Designing a minibinder against a MerR family regulator

How does a small protein hold on to a surface that is both oily and highly charged? The target, a MerR family DNA-binding transcriptional regulator from Actinomycetes, presents helices on which leucines lie among arginines, beside loops bearing serine and threonine. A partner has to cover nonpolar side chains without stranding the polar groups around them.

The target sequence is: MQMLIGELAEYVGTSPRSLRHYEQQGLLSPERGANGYRVYDETDVIRAVNVKELFDAGLTSADVRQYLVAGCLDQPLMAAPRCSAELETVRQRLASVDELIGRLERTRERLVERSRGLEDELDVG

The starting binder, 67 residues long, is: NEEDEGEYSDEELEIAANLFHAAMSSMSKDELRSARQLMLAVLARSPEGESKAYLQDVIDEAQERLQ

Structure prediction before any mutation:
Amino acid sequence: MQMLIGELAEYVGTSPRSLRHYEQQGLLSPERGANGYRVYDETDVIRAVNVKELFDAGLTSADVRQYLVAGCLDQPLMAAPRCSAELETVRQRLASVDELIGRLERTRERLVERSRGLEDELDVG
Amino acid sequence: NEEDEGEYSDEELEIAANLFHAAMSSMSKDELRSARQLMLAVLARSPEGESKAYLQDVIDEAQERLQ
Repeated sequence: MQMLIGELAEYVGTSPRSLRHYEQQGLLSPERGANGYRVYDETDVIRAVNVKELFDAGLTSADVRQYLVAGCLDQPLMAAPRCSAELETVRQRLASVDELIGRLERTRERLVERSRGLEDELDVG
Repeated sequence: NEEDEGEYSDEELEIAANLFHAAMSSMSKDELRSARQLMLAVLARSPEGESKAYLQDVIDEAQERLQ
């Protein structure tokens, strides 16, 4: 069974933009059909599902490439316990996510502060 | 207040884009508008490159859902 990019995106629960990103990062390598469109085989479908699950968990494409090199993306991650997220990788990404959350929260607060400053200037007679 | 004014790294942009995309379908429209506005602020401090382009693509998808 083969899929085109739109069909795969719907099946995986993502977008064609994301699937092109996966390819750009070396995480998928679909063949081209006779008409030049990307064609995804059964292995590509499994890889795309795994890549999305790992990205949803906050892993980067560099992290996911480690799974690819280890031969861990060609079957459901649940079916290969040796390929489960390693505790150290999860801890590193959790720390990165926490740092990013902190930066995003401070960015939001700055936007609010700037908005209030503009309102105060407009109220000056 | 100014210690976080530096550009976001490529890693931060990729993580933000991935998490925003993953969370998008479970957000109310009000939550999605707020998150999108925050991601636009992130984008404004992003170095040119593939990670910025990817975040822009995810932000565009959020806008499509708000219409």

Every structure and every verdict on binding here is a prediction from a modelled interface, and none is measured.

In the starting model, the binder's opening loop and second helix lie along the target helix carrying Leu100, Arg103 and Leu104. Its first helix reaches target Thr60 and Ser61, and its third faces target Arg17 and His21. Each round starts from the best design so far and is compared with it.

Does L38R+D57Q strengthen binding to the target? No, predicted binding gets weaker. Binder Leu38, in the second helix, rests against target Leu104, Thr107 and Arg108, while Asp57, in the third, forms a salt bridge with target Arg17. The variant cannot be placed reliably. Putting a positive charge near Arg108 and removing a negative one near Arg17 could each hurt.

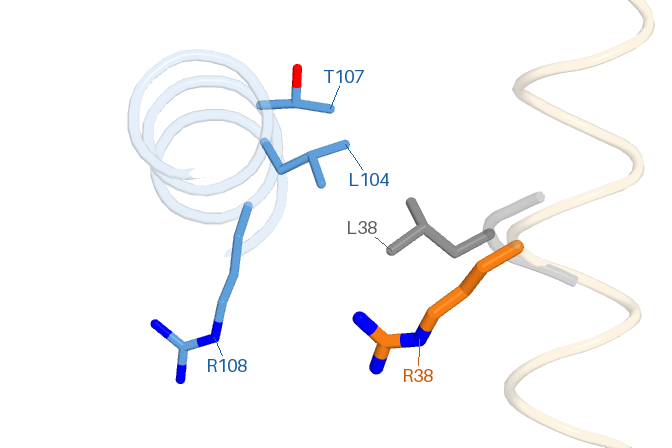
L38R beside target Leu104, Thr107 and Arg108, with the old side chain gray, the new one orange and target residues blue. The close-ups each come from a single predicted structure, whose polar contacts are dashed; the text goes by what most predictions agree on, which may be fewer bonds.

Is E14L+H21N a better binder, a worse one, or equivalent? Worse, by prediction. In the first helix, binder Glu14 hydrogen bonds to both the side chain and backbone of target Ser61, and binder His21 touches target Thr14. No dependable arrangement emerges for the variant. A leucine side chain cannot make those hydrogen bonds, a plausible cause, though the asparagine may contribute.

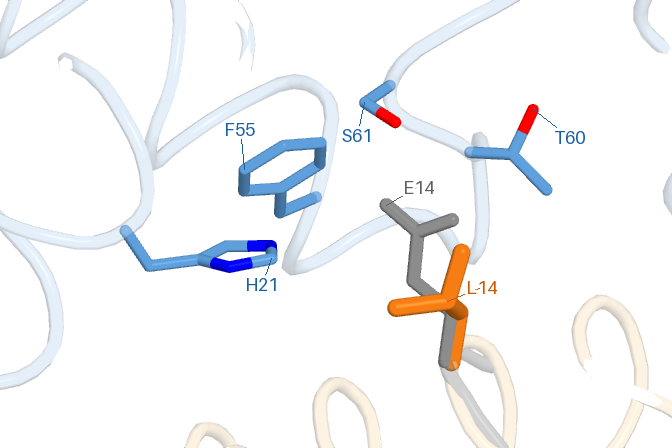
E14L laid onto the earlier pose, near target Phe55, Thr60 and Ser61.

True or false: Y8D+A22K binds about as well as the best design so far? False; it is predicted to bind worse. Binder Tyr8, in the opening loop, lies against target Leu100, Arg103 and Leu104 and hydrogen bonds to Thr107. Binder Ala22, in the first helix, sits against target Asp56. The new contacts are uncertain, but aspartate probably covers leucines poorly, and lysine may be too long despite its complementary charge.

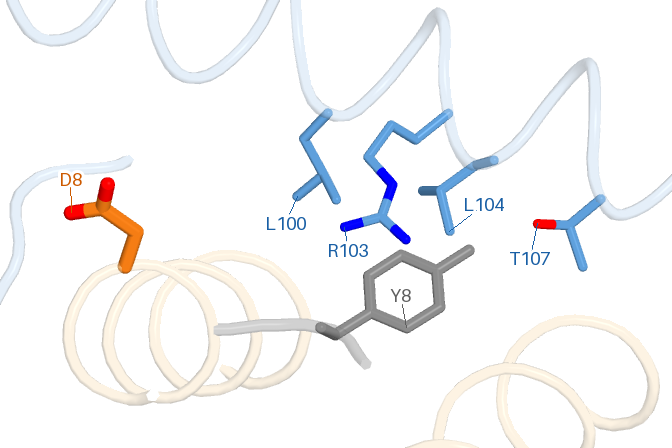
Y8D laid onto the earlier pose, among target Leu100, Arg103, Leu104 and Thr107.

Is H21S deleterious to binding? No, it is predicted to be neutral. Binder His21 leans on target Thr14, whereas serine finds no lasting partner, so that contact seems to be worth little. The starting design stays in place.

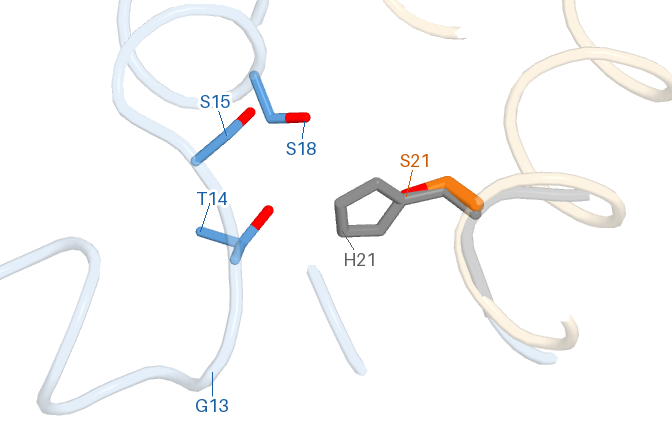
H21S near target Thr14, Ser15 and Ser18.

Would you keep E5K+E61D or drop it? Either way; computed binding hardly shifts. Binder Glu5 loses its salt bridge to target Arg110 on becoming lysine, and binder position 61 only grazes target Ser15 and Arg17 with either acid. Perhaps water competes well for a salt bridge made from a loop. Neither change is carried forward.

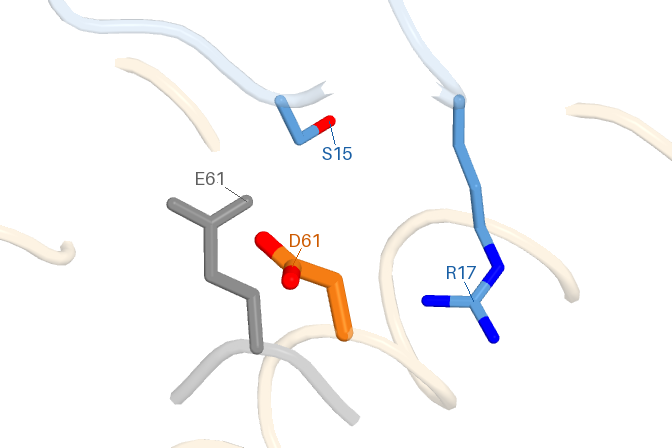
E61D near target Ser15 and Arg17.

Is binding impaired by A35D? Not at all; predicted binding is enhanced. Binder Ala35, in the second helix, has no regular partner, but aspartate there forms a salt bridge with target Arg108. Binder His21 also gains a hydrogen bond to target Ser18. The likely benefit is a new charge pair right beside the Leu38 contact, and A35D is carried forward.

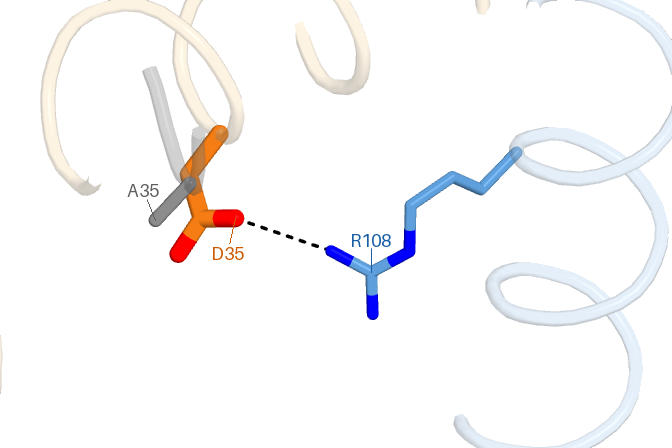
A35D beside target Arg108.

Does L38A strengthen binding? No, modelled binding weakens. Binder Leu38 reaches target Leu104, Thr107 and Arg108, and with alanine the complex has no trustworthy geometry. Because this change comes alone, it shows that the leucine matters in these models, presumably by covering nonpolar surface that a methyl group cannot reach.

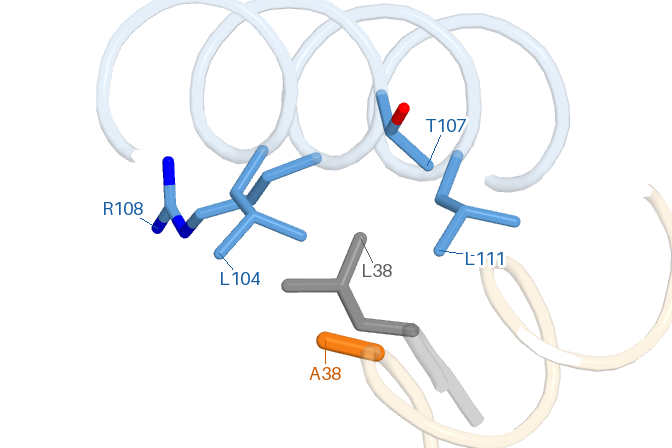
L38A facing target Leu104, Thr107, Arg108 and Leu111.

How would you rate A22L+L38F: better, worse, or equivalent? Far worse, in the prediction. Both changes enlarge binder side chains that already touch the target, Ala22 at Asp56 and Leu38 around Leu104. Crowding is a reasonable guess, but the variant's placement is unresolved, and neither change can be singled out.

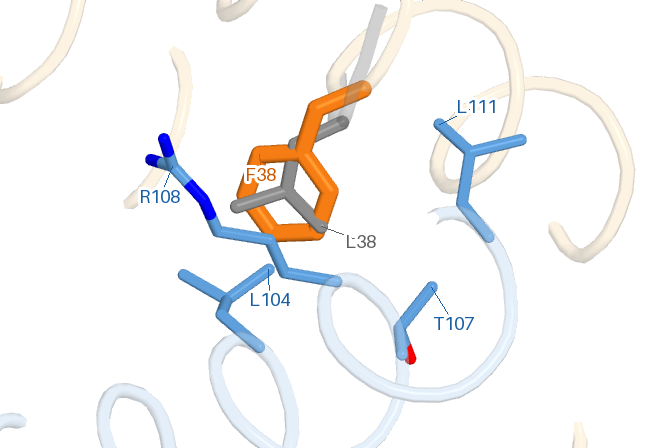
L38F facing target Leu104, Thr107, Arg108 and Leu111.

Is it true that H21D+A22G and the best design so far bind about equally? No; the variant is predicted to bind far better. Binder His21 hydrogen bonds to target Ser15 and Ser18, and aspartate keeps only the Ser18 bond. Where binder Ala22 presses on target Asp56, glycine just brushes Lys52 and Asp56. Elsewhere, binder Glu3 gains a backbone hydrogen bond to target Arg103, and binder Glu61 trades a hydrogen bond with target Ser15 for packing.

These contacts do not explain so large a gain. Glycine may let the first helix settle more comfortably, and an acid may suit the neighborhood of target Arg17. Both changes join A35D.

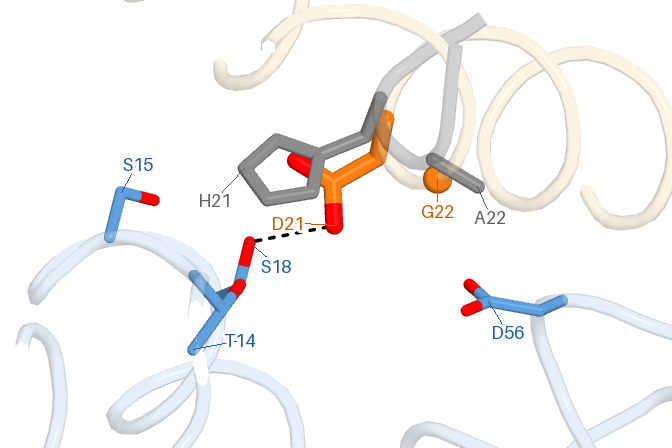
H21D+A22G near target Thr14, Ser15, Ser18 and Asp56.

Is G22R+Y54T deleterious? Yes, severely so in the model. The new arginine contacts target Asp56, while threonine nearly loses the contact that binder Tyr54, in the third helix, makes with the target's His21. Binder Asp21 gains a salt bridge to target Arg17, but the losses include binder Asn18's hydrogen bond to the backbone of target Leu59. Arginine may displace the first helix, though losing the aromatic ring could matter as much.

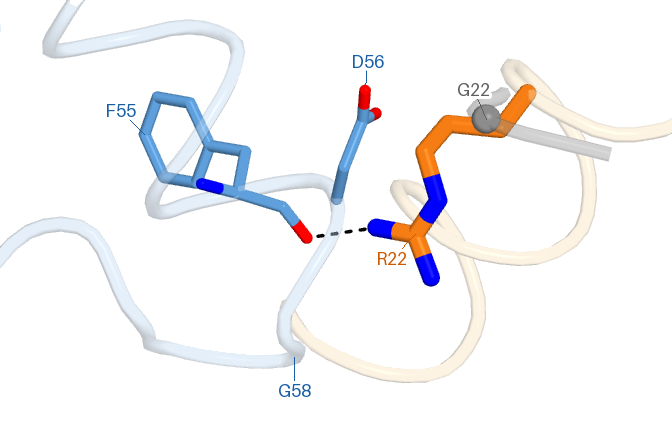
G22R beside target Phe55, Asp56 and Gly58.

Would you keep Y8I+D60P or drop it? Drop it; predicted binding suffers greatly. Isoleucine removes the ring that binder Tyr8 lays on target Leu100, Arg103 and Leu104, and its hydroxyl too. Binder Asp60 scarcely reaches target Arg17, but proline there could disrupt the third helix. With no reliable picture of the bound variant, both explanations remain open.

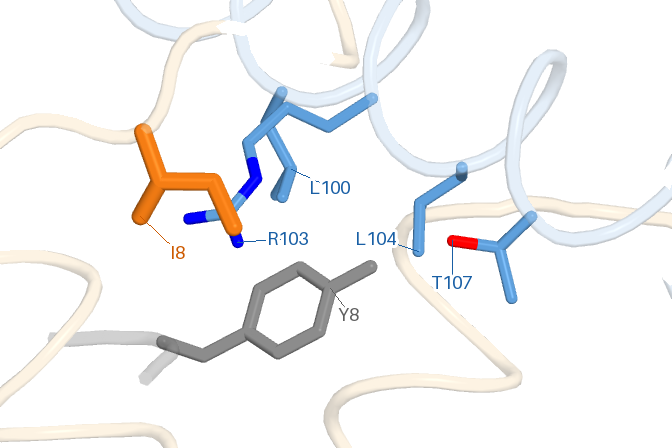
Y8I laid onto the earlier pose, among target Leu100, Arg103, Leu104 and Thr107.

Is binding impaired by E14F+Y54E? Yes, computed binding is badly impaired. Phenylalanine cannot reproduce binder Glu14's hydrogen bonds to target Ser61, and glutamate lacks the ring that binder Tyr54 sets against target His21. The model finds no convincing fit. Both nonpolar replacements for Glu14 have accompanied a loss, although each comes with a second change.

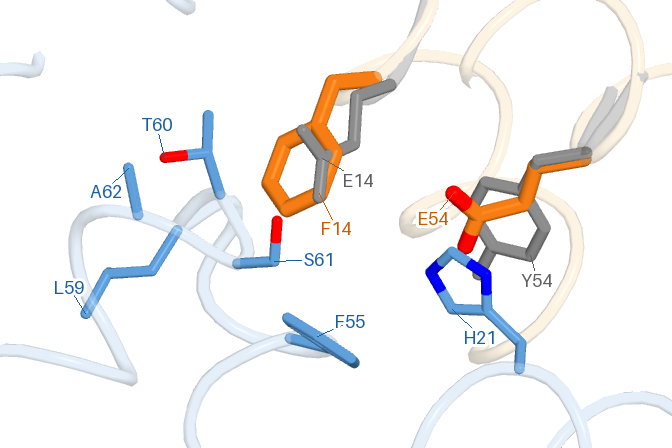
E14F+Y54E laid onto the earlier pose, near target His21, Phe55, Thr60 and Ser61.

Does E11Y+D21H strengthen binding? No, predicted binding gets much weaker. In the first helix, binder Glu11 gives up its salt bridge to target Arg93, while tyrosine touches target Thr60 and Ser96 and hydrogen bonds to Arg93 and Ser96. Binder position 21 exchanges its bond to target Ser18 for contact with Thr14, and binder Glu61 loses its salt bridge to target Arg17. The added packing apparently cannot repay the removal of two acids at an arginine-rich site.

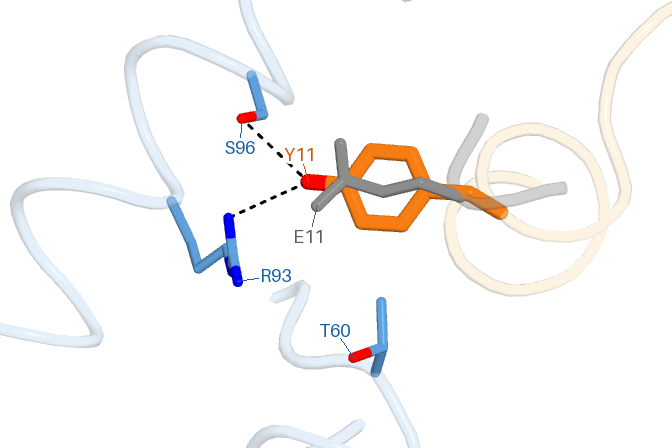
E11Y near target Thr60, Arg93 and Ser96.

Does S9T+R36Y make a better binder, a worse one, or an equivalent one? A better one, by prediction. Neither binder position, 9 in the loop or 36 in the second helix, holds a contact with the target before or after. Binder Asp4 shifts its packing from target Arg106 to Arg103, binder Tyr8 loses its hydrogen bond to target Thr107, and binder Glu12 loses its salt bridge to target Arg103. The contacts leave the gain unexplained, though an effect on the binder's own shape is possible. Both changes are carried forward.

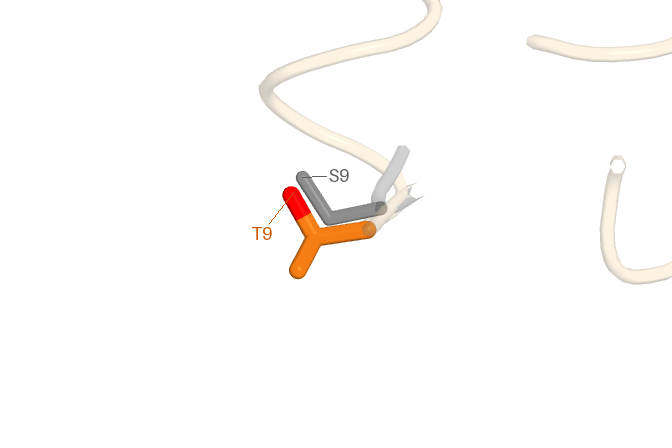
S9T, with no target residue close enough to be drawn.

Is D4Y deleterious? Yes, it is predicted to weaken binding. Binder Asp4, in the opening loop, forms salt bridges with target Arg106 and Arg110 and meets Arg103 through packing and a backbone hydrogen bond. Tyrosine keeps none of this, although binder Glu12 regains its bridge to Arg103. A small acid seems well suited to this cluster of positive charges.

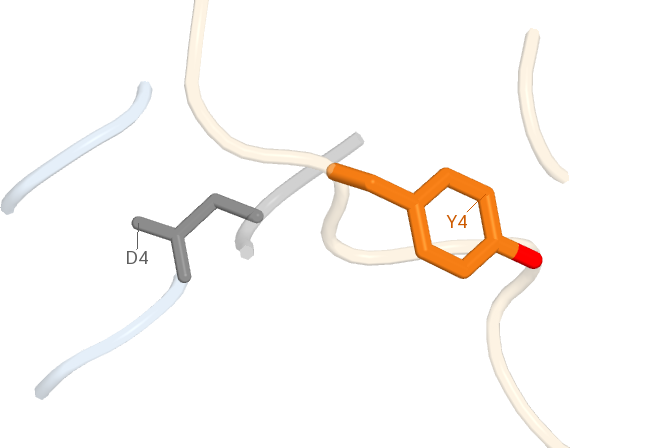
D4Y with the old binder laid onto the new pose, and no target residue close enough to be drawn.

Would you keep V42F+R45M or drop it? Drop it; modelled binding suffers heavily. In the second helix, binder Val42 only skims target Leu104, whereas phenylalanine meets both Leu100 and Leu104. Methionine touches target Thr107 and removes binder Arg45's like charge near target Arg103. Yet binder Ser34 and Asp35 both lose their bonds to target Arg108, and binder Asp4 loses its backbone hydrogen bond to Arg103. The new packing may shift the helix at the expense of those polar contacts.

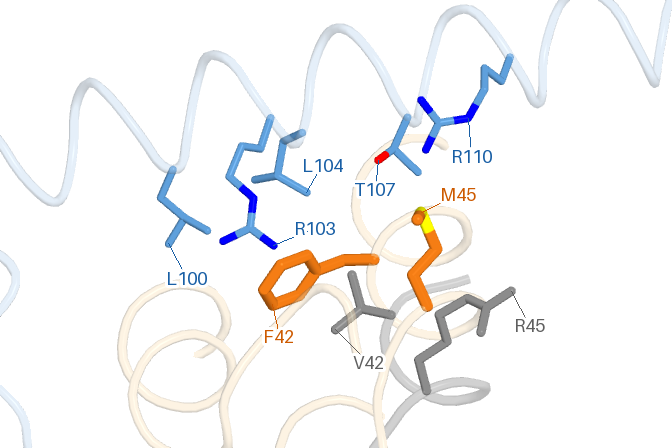
V42F+R45M facing target Leu100, Arg103, Leu104, Thr107 and Arg110.

The best design overall carries S9T+H21D+A22G+A35D+R36Y. It is predicted to bind far better than the start, and its interface is modelled with confidence.

Its sequence is: NEEDEGEYTDEELEIAANLFDGAMSSMSKDELRSDYQLMLAVLARSPEGESKAYLQDVIDEAQERLQ

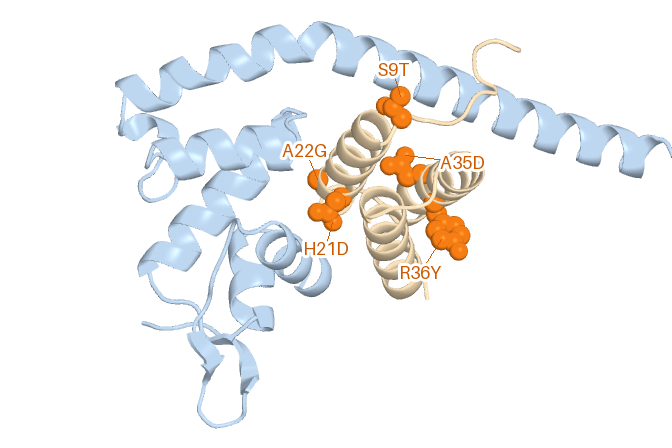
The whole final complex, with the target pale blue, the binder pale orange and the side chains that differ from the start as orange spheres.

So what does this target want from a binder? The predictions favor well-placed acids around a nonpolar center. Single changes support binder Asp4 at target Arg106 and Arg110, Asp35 at target Arg108, and Leu38 against target Leu104. Not every salt bridge counts, since the one from binder Glu5 appears dispensable.

With less certainty, because the changes come in pairs, the predictions favor tyrosines at binder positions 8 and 54, Glu14 bonding to target Ser61, acids at binder positions 11 and 21, and a very small residue at 22. They also favor binder Thr9 and Tyr36 together, for unclear reasons. They argue against trimming Leu38 or swapping Asp4 for a ring and, more tentatively, against extra bulk at binder positions 22, 38 and 42, proline in the third helix, and new packing that costs established bonds to the target's arginines.